# Designing a minibinder against a putative nickel-responsive regulator

A β-sheet poses two chemical problems for a binder. Its edge carries backbone groups that need hydrogen-bond partners, while its face carries nonpolar side chains that must be covered without stranding nearby charges. The target here, a putative nickel-responsive regulator from an unclassified Hydrogenobaculum, presents both. All structures and outcomes below are computed predictions for the interface, not measurements.

Target sequence: MENMDRAKIERICITIPKELVDFIDKKVEQSYASRSEFIRDLVREAIVEDEWKDENNELIGVLVIIYDHHKRELTQKLLDIQHNHYINILCTTHIHIDHNNCLESIMIKGPSQTIIETVNVIAGLNGVKFAKLVKASKL

Starting design, a 75-residue minibinder: GSVEVRFYYNDYGGLSDKGYKEFSKKMYAFLSKLAEKIKYYEKLSKKELIEFAIKEAKKAIKFFIALIKELKENQ

Binder Ser2, Glu4, Arg6 and Tyr8 pair through their backbones with target His96, His94, Thr92 and Leu90. The binder's first helix touches target Ile95, and its second lies across the sheet. Each trial modifies the working design, the best so far, and is compared with it.

## Trial 1: L49V and I61W

With L49V and I61W, predicted binding is greatly reduced. In the second helix, binder Leu49 originally meets target Ile97, and binder Ile61 rests against target Ile60, Val62 and Ala136. The variant cannot be placed reliably on the target. Tryptophan may be too bulky here, although the shorter valine could also contribute. Both are discarded.

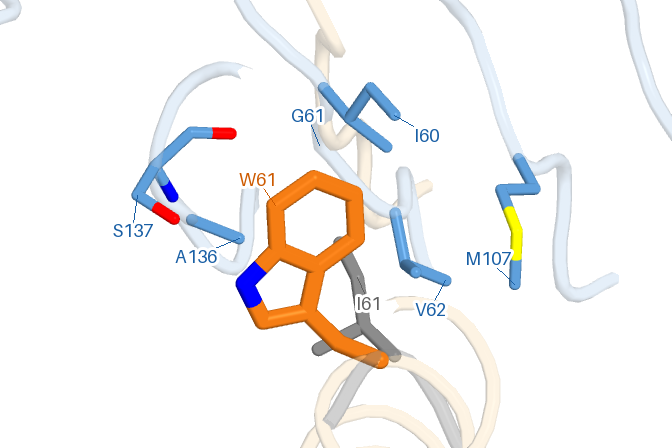
I61W laid onto the earlier pose near target Ile60, Val62 and Ala136, with the old side chain gray, the new one orange and target residues blue. The close-ups each come from a single predicted structure, whose polar contacts are dashed; the text follows the consensus of the predictions, so the two can differ.

## Trial 2: I61S and I65H

The I61S, I65H variant is predicted to bind much worse, and its position is uncertain. Binder Ile61 and Ile65 cover a nonpolar stretch from target Val62 to Leu139, which two polar replacements probably suit poorly. The starting design stays.

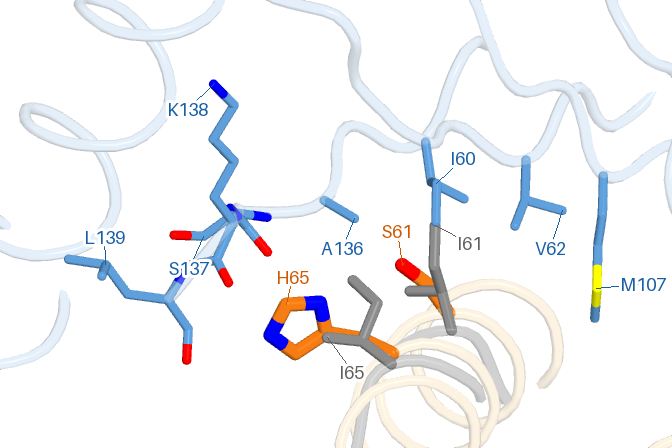
I61S and I65H beside target Ile60, Val62, Ala136 and Leu139.

## Trial 3: F7V and I54A

F7V with I54A improves predicted binding. Both smaller side chains keep their partners: binder Val7, on the strand, touches target Cys91, and binder Ala54, on the second helix, touches target Lys132.

Binder Leu31 and Ala35 now reach target Cys91 and Ile95, and binder Tyr12 hydrogen-bonds to the backbone of target Leu90, although binder Asn10 loses its bond to target Lys109. Less bulk may let the binder settle closer. Both substitutions are carried forward, with their contributions unresolved.

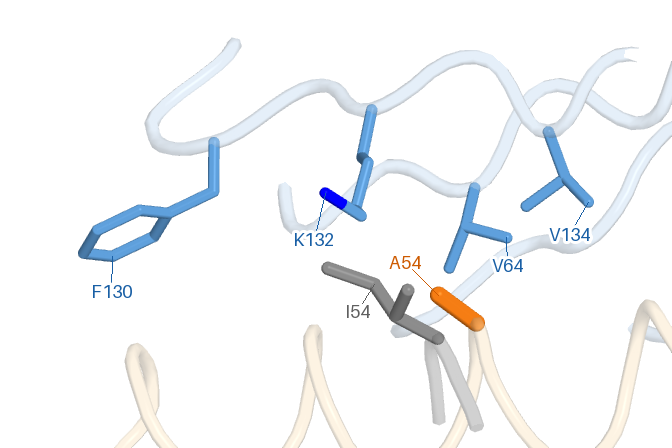
I54A among target Val64, Phe130, Lys132 and Val134.

## Trial 4: N10V, Y12N and A35S

Predicted binding is reduced by N10V, Y12N and A35S. In the binder's loop, Asn12 lacks the packing and hydrogen bond that tyrosine makes with target Leu90, and binder Val10 finds no lasting partner. Binder Ser35 still touches target Ile95. The detached loop is a plausible cause, and all three substitutions are dropped.

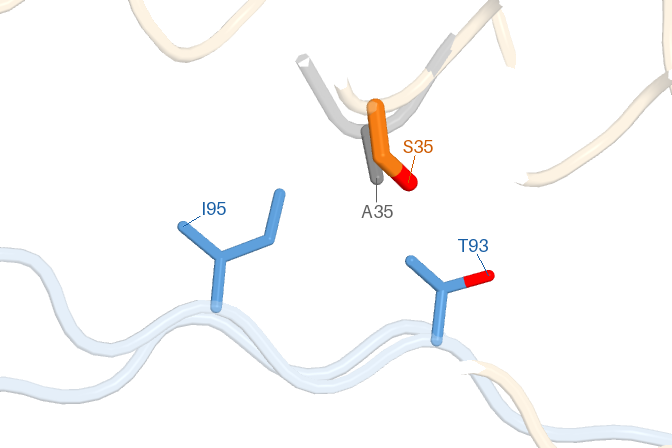
A35S beside target Thr93 and Ile95.

## Trial 5: S32Q and E42A

S32Q and E42A leave predicted binding essentially unchanged. Binder position 32, in the first helix, makes no persistent contact with either side chain. Shortening binder Glu42, in a loop, nearly removes its contact with target Ile97, which therefore seems dispensable. Neither is adopted here.

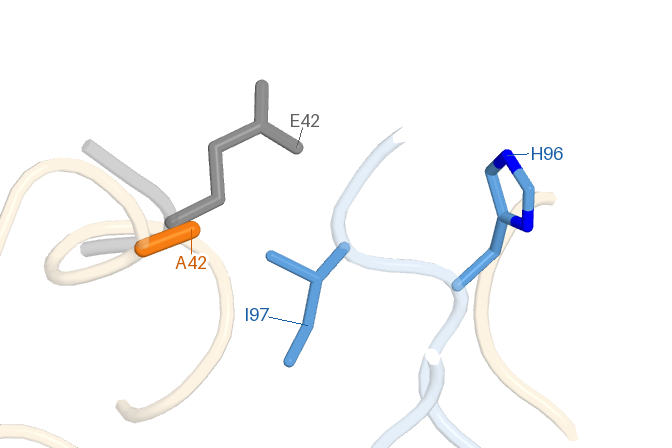
E42A near target His96 and Ile97.

## Trial 6: A35V, K58Y and A60L

Together, A35V, K58Y and A60L sharply reduce predicted binding, leaving no dependable pose. Tyrosine cannot replace the salt bridge from binder Lys58 to target Glu45. Enlarging binder Ala35 and Ala60 might also crowd target Ile95 and Met107. These possibilities cannot be separated, and the working design stands.

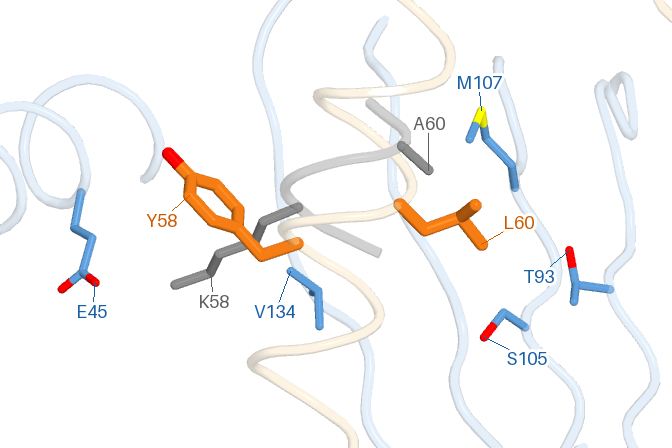
K58Y and A60L with target Glu45, Met107 and Val134.

## Trial 7: S2G and K46F

After S2G and K46F, predicted binding is about the same. Binder Gly2 keeps the backbone hydrogen bond to target His96, which needs no side chain. Binder Phe46, early in the second helix, meets target Ile66, Asn101 and Phe130 as lysine does, suggesting that a ring and lysine's hydrocarbon stem serve similarly. The variant is set aside.

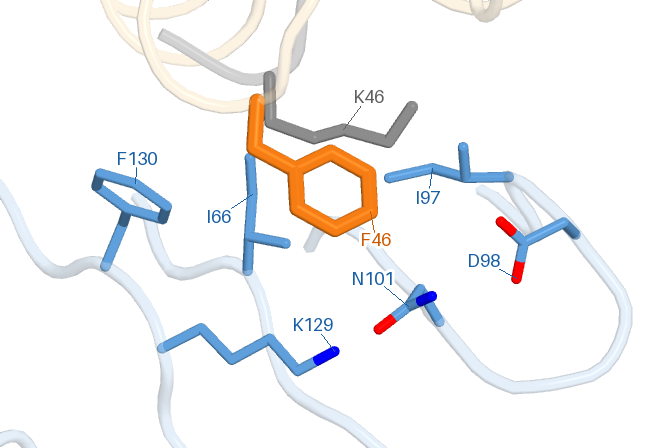
K46F beside target Ile66, Asn101 and Phe130.

## Trial 8: V7A and Y8L

With V7A and Y8L, the design is predicted to bind far worse and has no reliable placement. Alanine offers less surface to target Cys91, while leucine cannot make the hydrogen bond from binder Tyr8 to target Gln82. Changing these neighbours together may loosen the paired strand. Neither is kept.

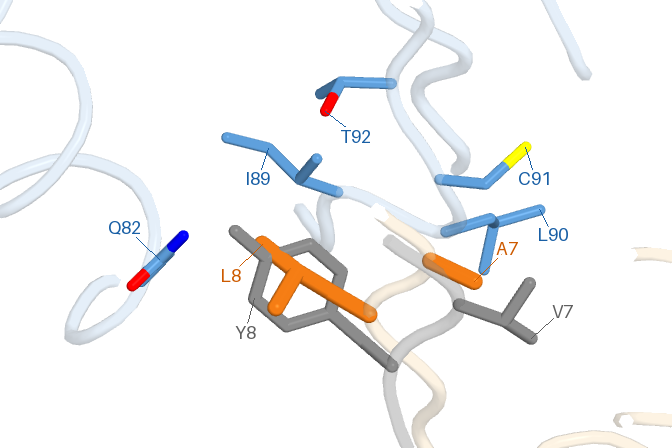
V7A and Y8L near target Gln82, Ile89, Leu90 and Cys91.

## Trial 9: E4D, I50L and E51D

E4D, I50L and E51D make no appreciable difference to predicted binding. Each preserves the local chemistry. Binder Asp4 still pairs with the backbone of target His94, binder Leu50 covers much the same patch around target Val64 and Phe130, and binder Asp51 retains the salt bridge to target Lys132. The working design remains.

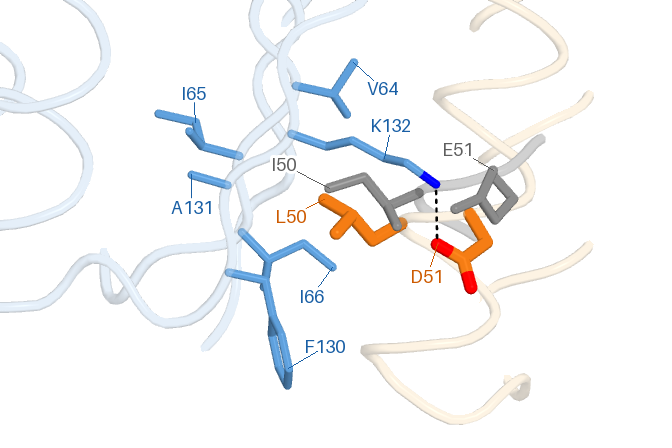
I50L and E51D against target Val64, Ile66, Phe130 and Lys132.

## Trial 10: K58M and F64W

Predicted binding is strongly reduced by K58M and F64W. Binder Met58 still touches target Val134 but loses the salt bridge to target Glu45. Further along the helix, binder Phe64 contacts target Ile60, Leu90, Met107 and Leu139, whereas tryptophan retains only Met107. Lost charge pairing and a poorly fitting ring may both matter, and the pair is rejected.

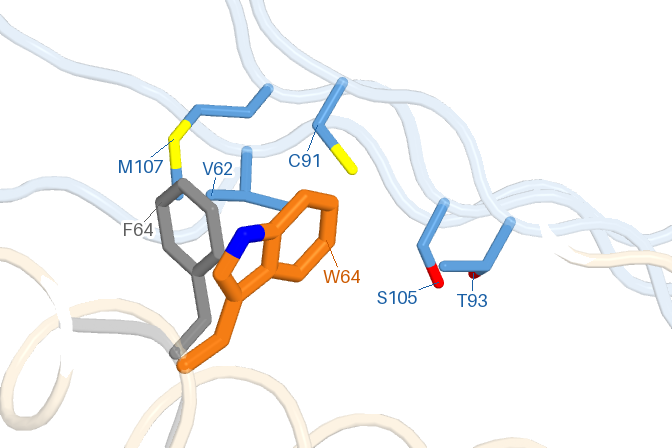
F64W, with the old binder laid onto the new pose, near target Val62, Cys91 and Met107.

## Trial 11: K47Q and F64Y

The K47Q, F64Y variant is predicted to bind about equally well. Binder Gln47 only grazes target Phe130, against which lysine rests. Binder Tyr64 loses target Leu139 but keeps Ile60, Leu90 and Met107, probably because its ring resembles phenylalanine's. Neither is carried forward.

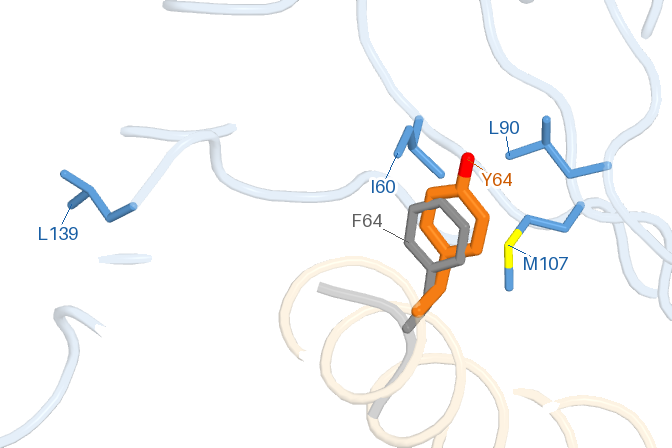
F64Y among target Ile60, Leu90, Met107 and Leu139.

## Trial 12: A53E and A60L

A53E and A60L greatly reduce predicted binding. Binder Glu53 keeps target Leu103, adds target Val64 and hydrogen-bonds to target Ser105, while binder Leu60, like alanine, hardly reaches target Met107. Elsewhere, binder Tyr8 loses its bond to target Gln82. Burying a carboxylate among nonpolar groups may cost more than a hydrogen bond repays, though A60L could also be responsible. Both are discarded.

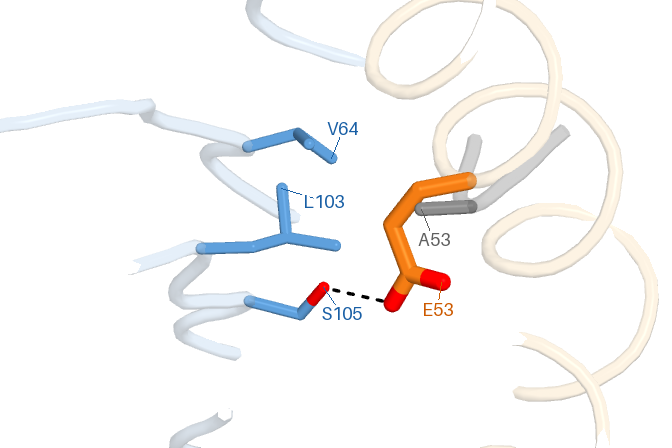
A53E beside target Val64, Leu103 and Ser105.

## Trial 13: L49R and K58E

With L49R and K58E, predicted binding is far worse, and no trustworthy pose emerges. Arginine brings charge to where binder Leu49 covers target Ile97 and Leu103, and binder Glu58 would face the like charge of target Glu45. Either mismatch could explain the result, and neither substitution is kept.

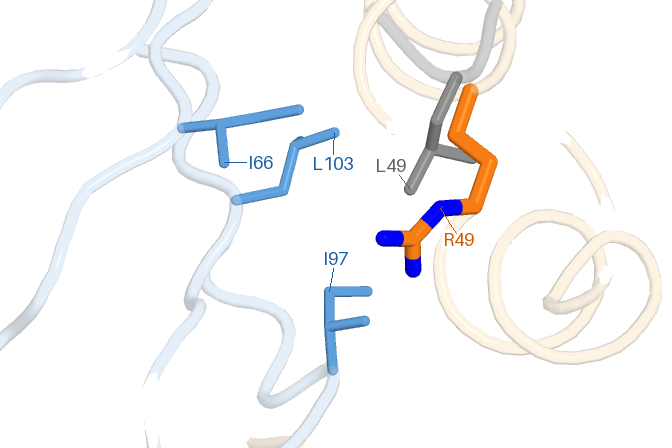
L49R laid onto the earlier pose near target Ile66, Ile97 and Leu103.

## Trial 14: Y8L and F64L

Predicted binding holds roughly steady with Y8L and F64L. Binder Leu8 loses the bond to target Gln82 but keeps its backbone pairing and its contact with target Ile89. Binder Leu64 retains only target Met107. The contacts do not explain why these losses cost so little, but the result points to V7A, alone or in combination, as the difficulty in trial 8. The working design stays.

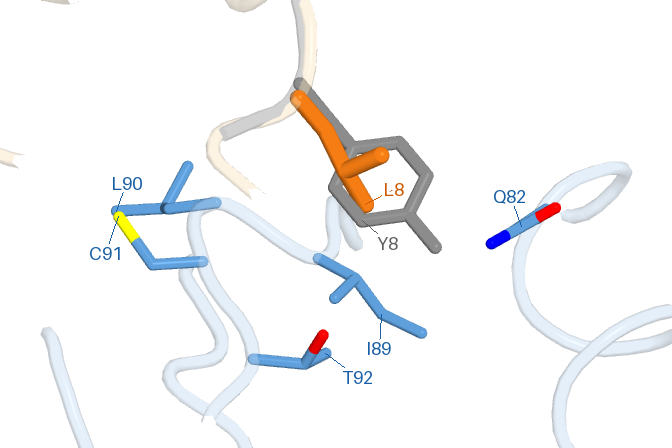
Y8L near target Gln82, Ile89 and Leu90.

## Trial 15: S32Q, K46F and I61A

The S32Q, K46F, I61A variant is predicted to bind better. Binder Gln32 has no stable partner, and binder Phe46 adds target Ile97. Binder Ala61 only brushes the patch that isoleucine occupies, yet binder Ile65 now reaches target Ile60 and Ser137, and binder Lys62 forms a salt bridge with target Asp41.

A small nonpolar residue at position 61 may let the helix seat better. Since S32Q and K46F appear in earlier neutral variants, I61A is the likeliest contributor, though it is not tested alone. All three enter the working design.

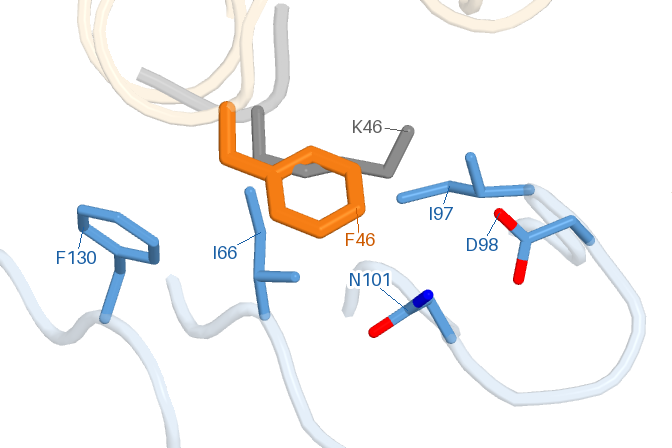
K46F among target Ile66, Ile97, Asn101 and Phe130.

## Trial 16: F46K and F64Y

F46K and F64Y leave predicted binding effectively unchanged. Binder Lys46 trades contact with target Ile97 for a salt bridge to target Asp98. Binder Tyr64 adds target Ile60, while binder Ile68 loses target Leu139. These exchanges appear to balance, and neither substitution is adopted.

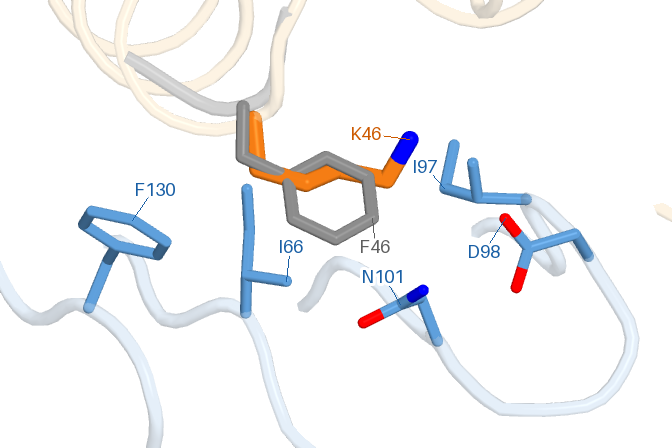
F46K near target Ile97, Asp98 and Phe130.

## The final design

The best design comes from trial 15 and carries F7V, S32Q, K46F, I54A and I61A. It is predicted to bind far better than the starting design, with a confidently modelled interface.

Final sequence: GSVEVRVYYNDYGGLSDKGYKEFSKKMYAFLQKLAEKIKYYEKLSFKELIEFAAKEAKKAAKFFIALIKELKENQ

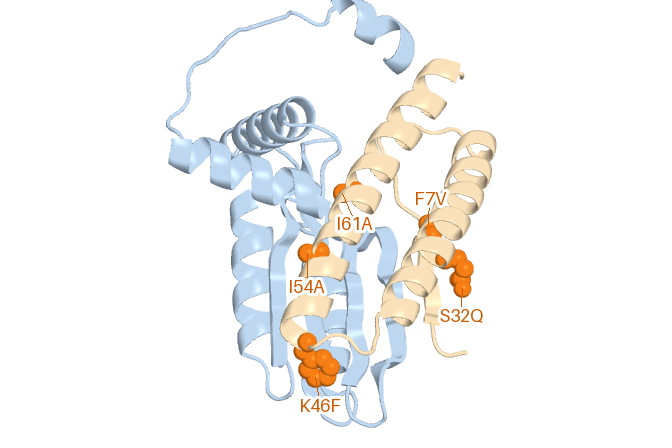
The final complex, with the target pale blue, the binder pale orange and side chains that differ from the start as orange spheres.

## What this target wants from a binder

The predictions favor backbone pairing from binder positions 2, 4, 6 and 8 to the target strand spanning Leu90 to His96, with binder Val7 alongside and binder Tyr12 covering target Leu90. Across the sheet, they favor aliphatic side chains at binder positions 49, 50 and 65, and alanines at 53, 54, 57 and 61, where the helix appears to lie close. At the rim, they favor binder Lys58 and Lys62 facing target Glu45 and Asp41, and an acid at binder position 51 facing target Lys132.

Binder position 46 accepts lysine or phenylalanine, and position 64 accepts phenylalanine, tyrosine or leucine. Because substitutions come in groups, the cautions are inferences: avoid removing binder Lys58, placing charge at 49 or 53, enlarging 60, putting tryptophan at 61 or 64, shrinking 7 to alanine, or making 61 and 65 polar together.